A binder at this site has to cover exposed hydrophobic side chains on a loop and a neighboring helix, while accommodating the charged groups beside them and the loop's polar backbone. The target is a PqqD family protein from Blautia, and the binder is a nanobody.

Target sequence: MKIREGFVIREIGGEILGVATGGAAEDFHGMLVLNETAREIWNGLEAGKSEADILELIVERYDVEEETARKDMKHMIEKMKEAGILIP

Starting nanobody: QVQLVESGGALVQPGGSLRLSCAASGFSVGIYAMRWYRQAPGKEREWVAGMNSFSPSASYEDSVKGRFTISRDDARNTVYLQMNSLKPEDTAVYYCNVVSFEDYWGQGTQVTVSS

A model of the two together, with the target as the first chain:
């Protein structure tokens, strides 16, 4: 499972934006706006880390309960799959 | 094609409640950042509330914090704004918006808070 090519994450004016480029831009009309934990999940998936490893990092670095972070990550992964951003 | 259709605006008395709806088509409300704005007569459109991509978390303009709640229903592809403890200064046309390179706005829905 991997993130589709052509997405670029940039921090602009304190916002964390996900922008589709190249071929991905033709399939994508909106702009992703990520919070800090969503960026960590994105980066971990891009690097091929397991969900367990990503979760451990998030709980260690952010003031968030493990169960909350687990639910949020599962939700994000589901939405990325539905949108075709995560590919088998 | 992207469309946003706001509804639920009405005339209410101060202290009342309303729930606004924003029906979206052409994209998933669960994926993109969604915003509510409002525009009072003679004023510029101002941000009210938002939800970011992939997150259940919401943010609010200070004057509505604790009174308004933004939410989304993925199954209906709809965003809501629950407005409680309404005040005359909340009177405005309310618009929903998806954050994008293009300008996608609905026609808005009028909320009037008056005794």
């Amino acid at each position: 499972m991997k993130i589709r090519e052509g997405f670029v994450i940039r921090e602009i004016g304190g916002e964390i934006l996900g922008v589709a480029t190249g071929g991905a831009a033709e399939d994508f009309h909106g702009m992703l706006v990520l919070n800090e934990t969503a960026r960590e999940i994105w980066n971990g998936l891009e690097a091929g880390k397991s969900e367990a490893d990503i979760l451990e990092l998030i709980v260690e670095r952010y003031d968030v309960e493990e169960e909350t972070a687990r639910k949020d990550m599962k939700h994000m992964i589901e939405k990325m799959k539905e949108a075709g951003i995560l590919i088998p | 094609q992207v469309q946003l259709v706001e509804s639920g605006g009405a005339l209410v008395q101060p202290g009342g409640s309303l729930r606004l709806s924003c029906a979206a088509s052409g994209f998933s409300v669960g994926i993109y950042a969604m915003r509510w704005y409002r525009q009072a007569p003679g004023k510029e459109r101002e941000w009210v509330a938002g939800m970011n991509s992939f997150s259940p978390s919401a943010s609010y303009e200070d004057s509505v914090k604790g009174r308004f709640t933004i939410s989304r229903d993925d199954a209906r592809n709809t965003v809501y704004l629950q407005m409680n403890s309404l005040k005359p200064e909340d009177t405005a046309v309310y618009y929903c918006n998806v954050v994008s390179f293009e300008d996608y706005w609905g026609q808005g829905t009028q909320v009037t808070v008056s005794s």

Residues are numbered sequentially along each chain, without an antibody numbering scheme. Every structure and outcome here comes from computational prediction, and no binding has been measured.

The starting design is the reference until a variant scores above it and takes its place. Its CDR1 and CDR3 lie against the target loop, while F54 in CDR2 sits among target L32, L34, M76, K79 and M80.

Round 1 makes the substitution P56I in CDR2, where the proline rests against target D72. The variant scores above the reference and replaces it. I56 now leans on target H75 and binder F54 gains contact with target I85, although some contacts elsewhere, including two hydrogen bonds, are lost. A branched hydrocarbon may cover the helix better, or removing proline may let CDR2 settle differently.

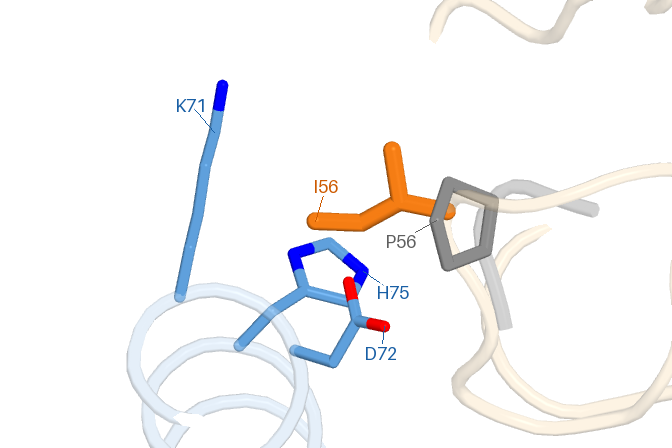
P56I near target K71, D72 and H75, with the old side chain gray, the new one orange and target residues blue. Only one of the repeated predictions is pictured each time, with dashes for its possible hydrogen bonds; the discussion ignores those that don't recur across predictions.

Round 2 tries I31E+Y32S+I56L+F101L. These binder residues touch, respectively, target A83, the G30–L32 stretch, H75, and V19 with M31. The design scores far below the reference, and the model cannot place it reliably. Adding charge and removing two aromatic rings probably erodes hydrophobic contact, but no single substitution can be blamed.

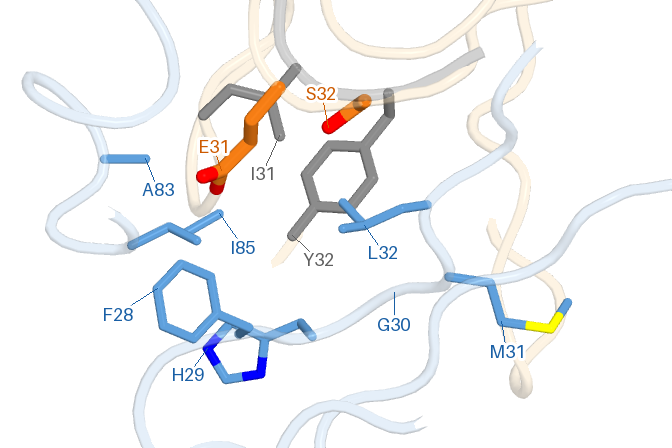
I31E and Y32S beside target F28, G30, M31, L32 and A83.

Round 3 brings S55R+I56Y+S57D+S100N. Binder I56 contacts target H75, while the serines only graze the target: S55 at N35 and H75, S57 at N35, and S100 at M31. The result falls far below the reference, with an uncertain binding geometry. Three neighboring, larger side chains may crowd CDR2 against the helix.

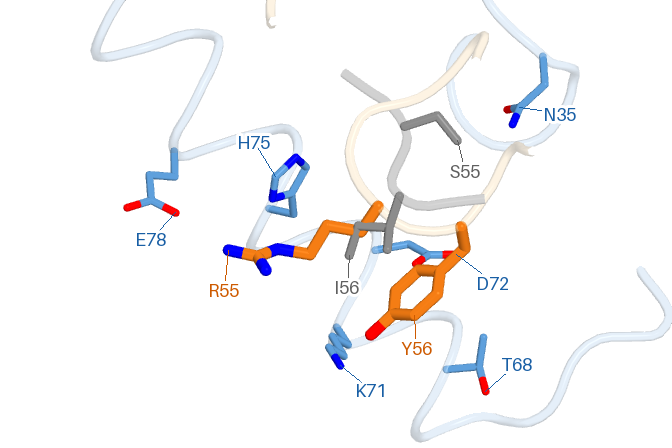
S55R and I56Y, laid onto the earlier pose, near target N35, K71, D72 and H75.

Round 4 tests S53A alone. The serine touches target L32 and V33 and hydrogen-bonds to the V33 backbone through both its own backbone and its hydroxyl. This variant scores below the reference. Alanine keeps the backbone bond but loses the hydroxyl's, and the contacts of binder Y32 with target M31 and binder F101 with target V19 disappear. The hydroxyl appears useful in this version of the interface.

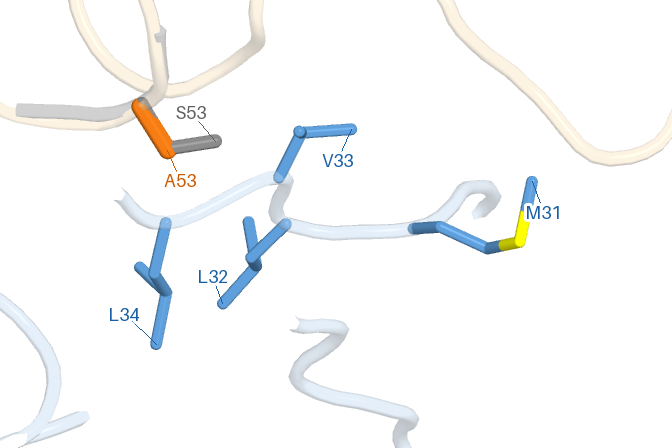
S53A beside target M31, L32, V33 and L34.

In round 5, G30W+S53V+F54R+S100I alters the binder's hydrogen-bonding serine 53, the enclosed F54, and two residues that skim the target, G30 at K79 and S100 at M31. It scores far below the reference and yields no dependable complex. Arginine among leucines and methionines is a likely cause, since burying charge is costly, but it is not tested alone.

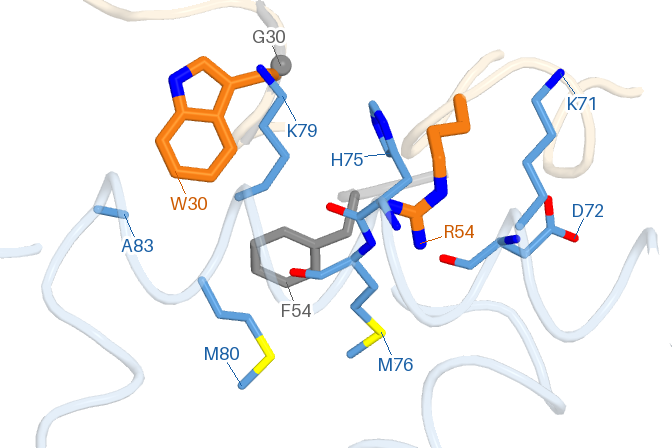
F54R and G30W, laid onto the earlier pose, near target H75, M76, K79 and M80.

Round 6 combines G30V+A33N+F54M+S57N. Besides F54 in its hydrophobic cluster, this changes binder A33, which meets target V33, and G30 and S57, which brush target K79 and N35. The score lands far below the reference, with the placement unresolved. Flexible methionine may fill the cluster less well than a ring, or asparagine may suit the target valine poorly.

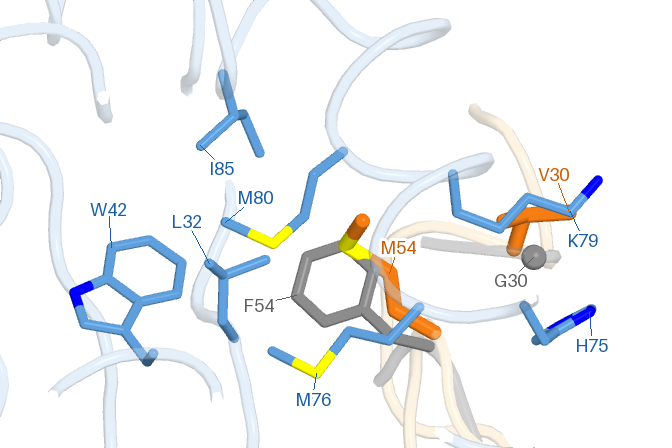
F54M and G30V, laid onto the earlier pose, near target L32, M76, K79 and M80.

Round 7 pairs S53A+D103Q, removing the hydroxyl that bonds to target V33 and changing a CDR3 aspartate with no lasting target contact. The pair scores far below the reference. A53 again retains the backbone bond, and Q103 makes no stable contact. The drop exceeds that of S53A alone, suggesting a cost from D103Q that the contacts do not explain.

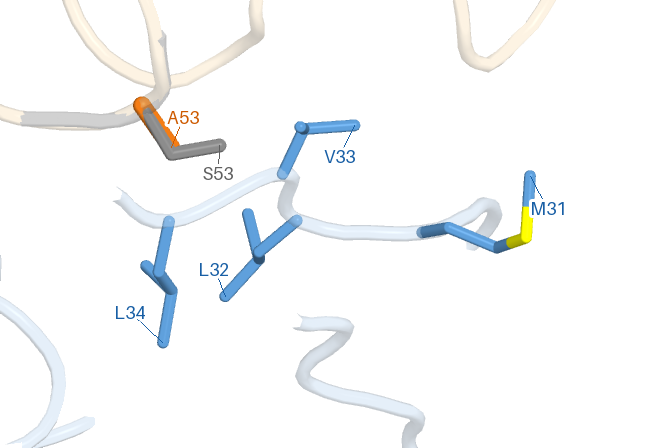
S53A against the target stretch from M31 to L34.

Round 8 introduces S28D at a CDR1 position that does not consistently reach the target. It scores about level with the reference, which stays. D28 forms a salt bridge with target K79, but an exposed ion pair may only repay the cost of displacing water.

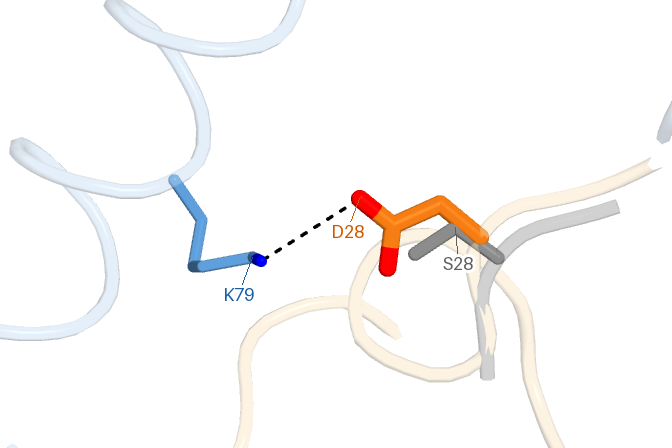
S28D and target K79.

Round 9 applies I31M+Y32Q+S53W+S55A. Binder I31 touches target A83, Y32 and S53 line the target loop, and S55 lightly meets N35 and H75. This design scores far below the reference, and its docking is unreliable. Tryptophan may not fit where serine hugs the target backbone, and glutamine gives up an aromatic face.

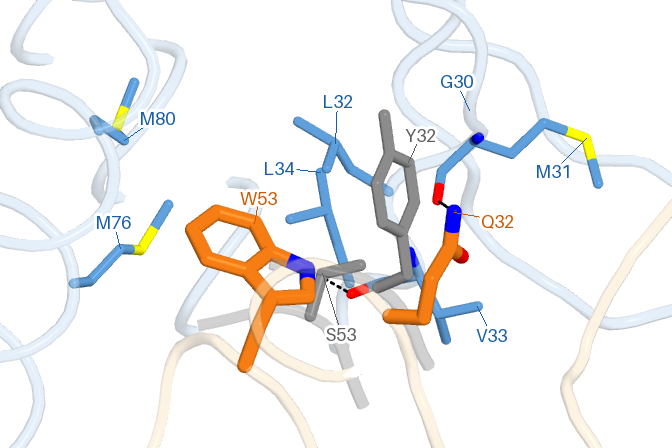
S53W and Y32Q along target G30 through L34.

Round 10 makes Y32F+N52Y, where the tyrosine covers target G30, M31 and L32 and the asparagine touches V33. Scoring above the reference, the pair is carried forward. F32 adds target F28 to its contacts, and Y52 spans target V33, L34 and N35. Binder I31 also reaches F28, binder R35 forms a salt bridge with target E15, and the F54 backbone bonds to target H75. Broader aromatic coverage of the loop plausibly helps, though the two substitutions share the credit.

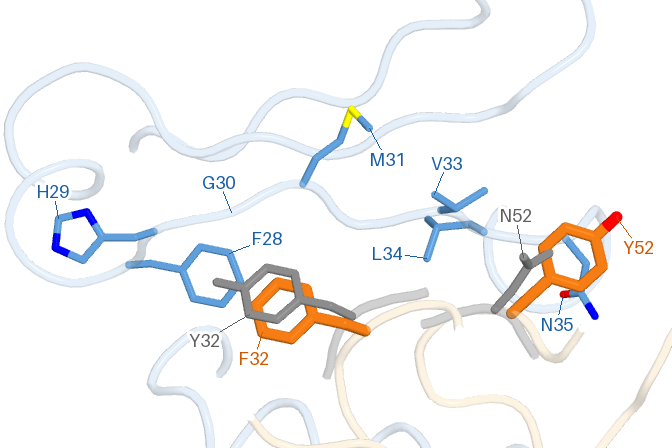
Y32F and N52Y beside target F28, M31, V33, L34 and N35.

Round 11 tests Y52L, replacing the ring that spans target V33 to N35. The variant drops far below the reference. Leucine keeps V33 and N35 but misses L34, while binder I56 loses its contacts with target D72 and binder D74 no longer rests on target K79. Hydrophobicity alone seems insufficient: the tyrosine's size and shape may position the whole of CDR2.

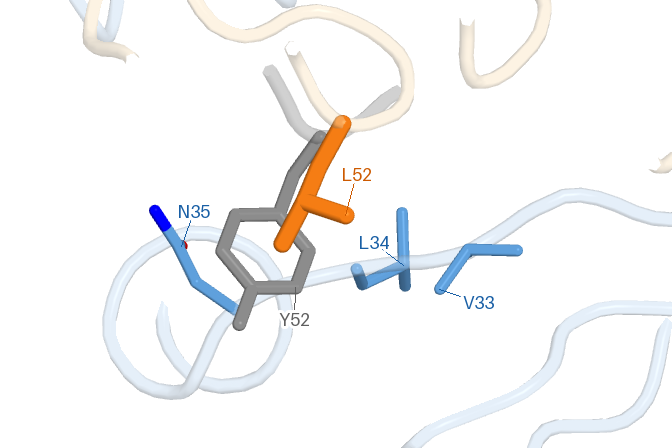
Y52L beside target V33, L34 and N35.

In round 12, I31L+F32V+R35Q+Y52P changes the binder residues touching target F28 and A83, the loop from F28 to N35, and E15. It scores far below the reference, with no trustworthy arrangement of the chains. Losing both rings and a salt bridge could account for this, consistent with round 11.

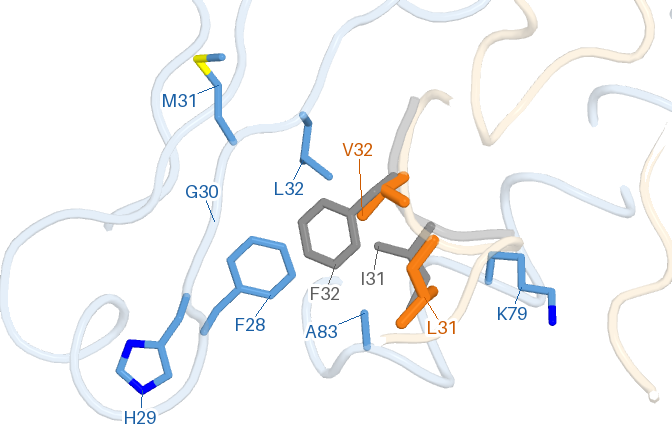
F32V and I31L, laid onto the earlier pose, near target F28, M31, L32 and A83.

Round 13 tries S100K in CDR3, where the serine hydrogen-bonds to the backbone of target M31. The score is essentially unchanged, so the reference stands. K100 bonds to the target H29 backbone, rests on G30 and pairs backbone to backbone with M31. Binder F101 gains target H29, but F32 loses target L32, so gains and losses may cancel.

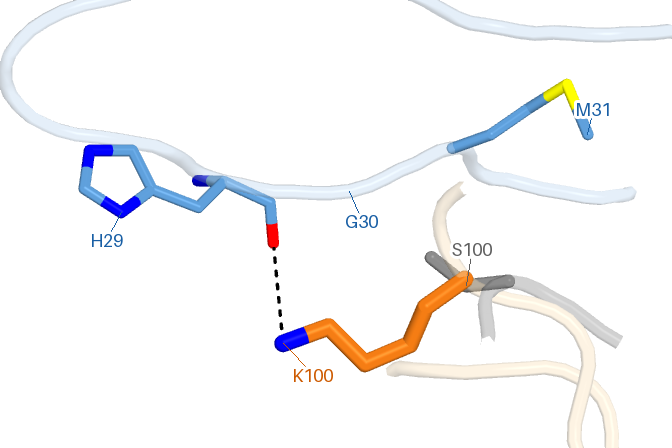
S100K beside target H29, G30 and M31.

Round 14 combines S53A+S100K+F101N. The serines bond to the backbones of target V33 and M31, and F101 now lies on target G30. Together they score above the reference and are all kept. A53 holds its backbone bond, K100 bonds to target H29 and M31, and N101 hardly reaches the loop. S53A was costly earlier and S100K was neutral alone, so context seems to matter. Perhaps Y52 makes the hydroxyl dispensable, or the smaller N101 lets CDR3 settle, but the contacts do not decide this.

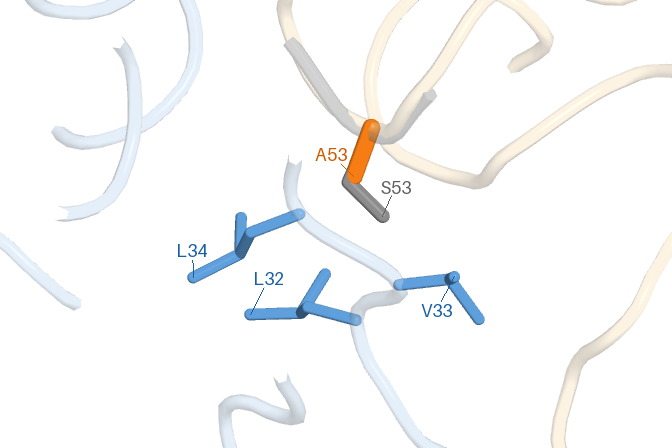
S53A beside target L32, V33 and L34.

Round 15 makes S55K+S57T+A58G+V99T. Binder S55 hydrogen-bonds to target D72, S57 grazes it, A58 has no persistent contact, and V99 touches target V33. This set scores above the reference and becomes the new one. K55 forms a salt bridge with D72, bonds to target T37 and lies against N35. T57 bonds to D72 through backbone and side chain, T99 keeps V33, and G58 stays out of contact. The polar network around D72 is the likeliest explanation, though no substitution is isolated.

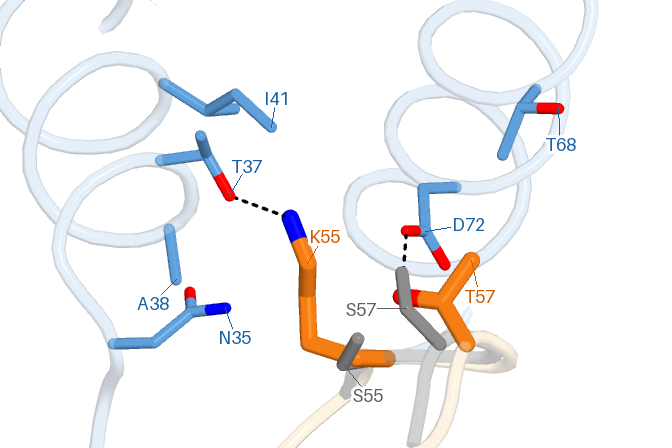
S55K and S57T near target N35, T37 and D72.

Round 16 tries G30Q+I31K+A53T. Binder G30 skims target H75 and K79, I31 contacts F28, K79 and A83, and A53 sits against L32 and V33. The design scores far below the reference and cannot be positioned with confidence. Lysine may be unwelcome on a hydrophobic patch beside target K79, and branched threonine may crowd the loop.

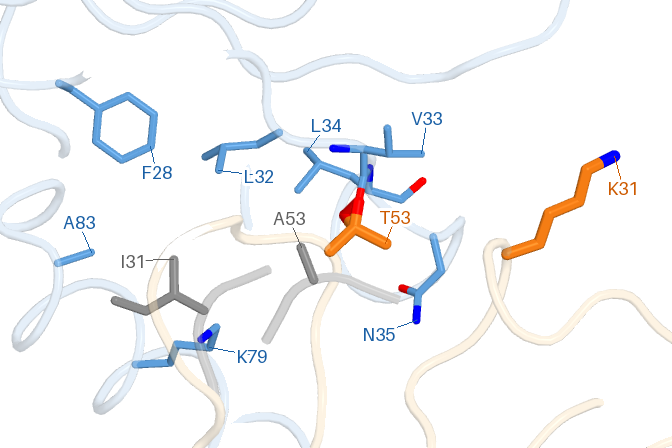
A53T and I31K near target F28, L32, V33, K79 and A83.

The best design comes from round 15 and carries Y32F+N52Y+S53A+S55K+P56I+S57T+A58G+V99T+S100K+F101N. It scores far above the start, with a confidently predicted interface.

Final sequence: QVQLVESGGALVQPGGSLRLSCAASGFSVGIFAMRWYRQAPGKEREWVAGMYAFKITGSYEDSVKGRFTISRDDARNTVYLQMNSLKPEDTAVYYCNVTKNEDYWGQGTQVTVSS

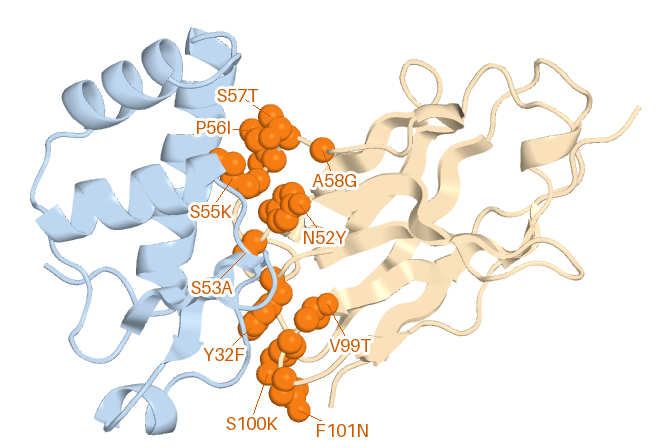
The final complex, target pale blue and binder pale orange, with side chains that differ from the start as orange spheres.

For this target, the predictions favor aromatic rings at binder positions 32 and 52 to cover the loop, and phenylalanine at 54 among target L32, L34, M76 and M80. Isoleucines at binder 31 and 56 extend the coverage to target A83 and H75. A small residue at binder 53 preserves the backbone bond to target V33, and K100 bonds to the loop backbone. At the polar edge, binder K55 and T57 complement target D72, while framework D74 pairs with target K79.

The predictions argue most directly against trading Y52 for leucine, and an added salt bridge from binder 28 brings no evident gain. On the weaker evidence of combined substitutions, they also disfavor charge at binder 31 or 54, bulk at 30 or 53, and loss of the ring at 32 or 54.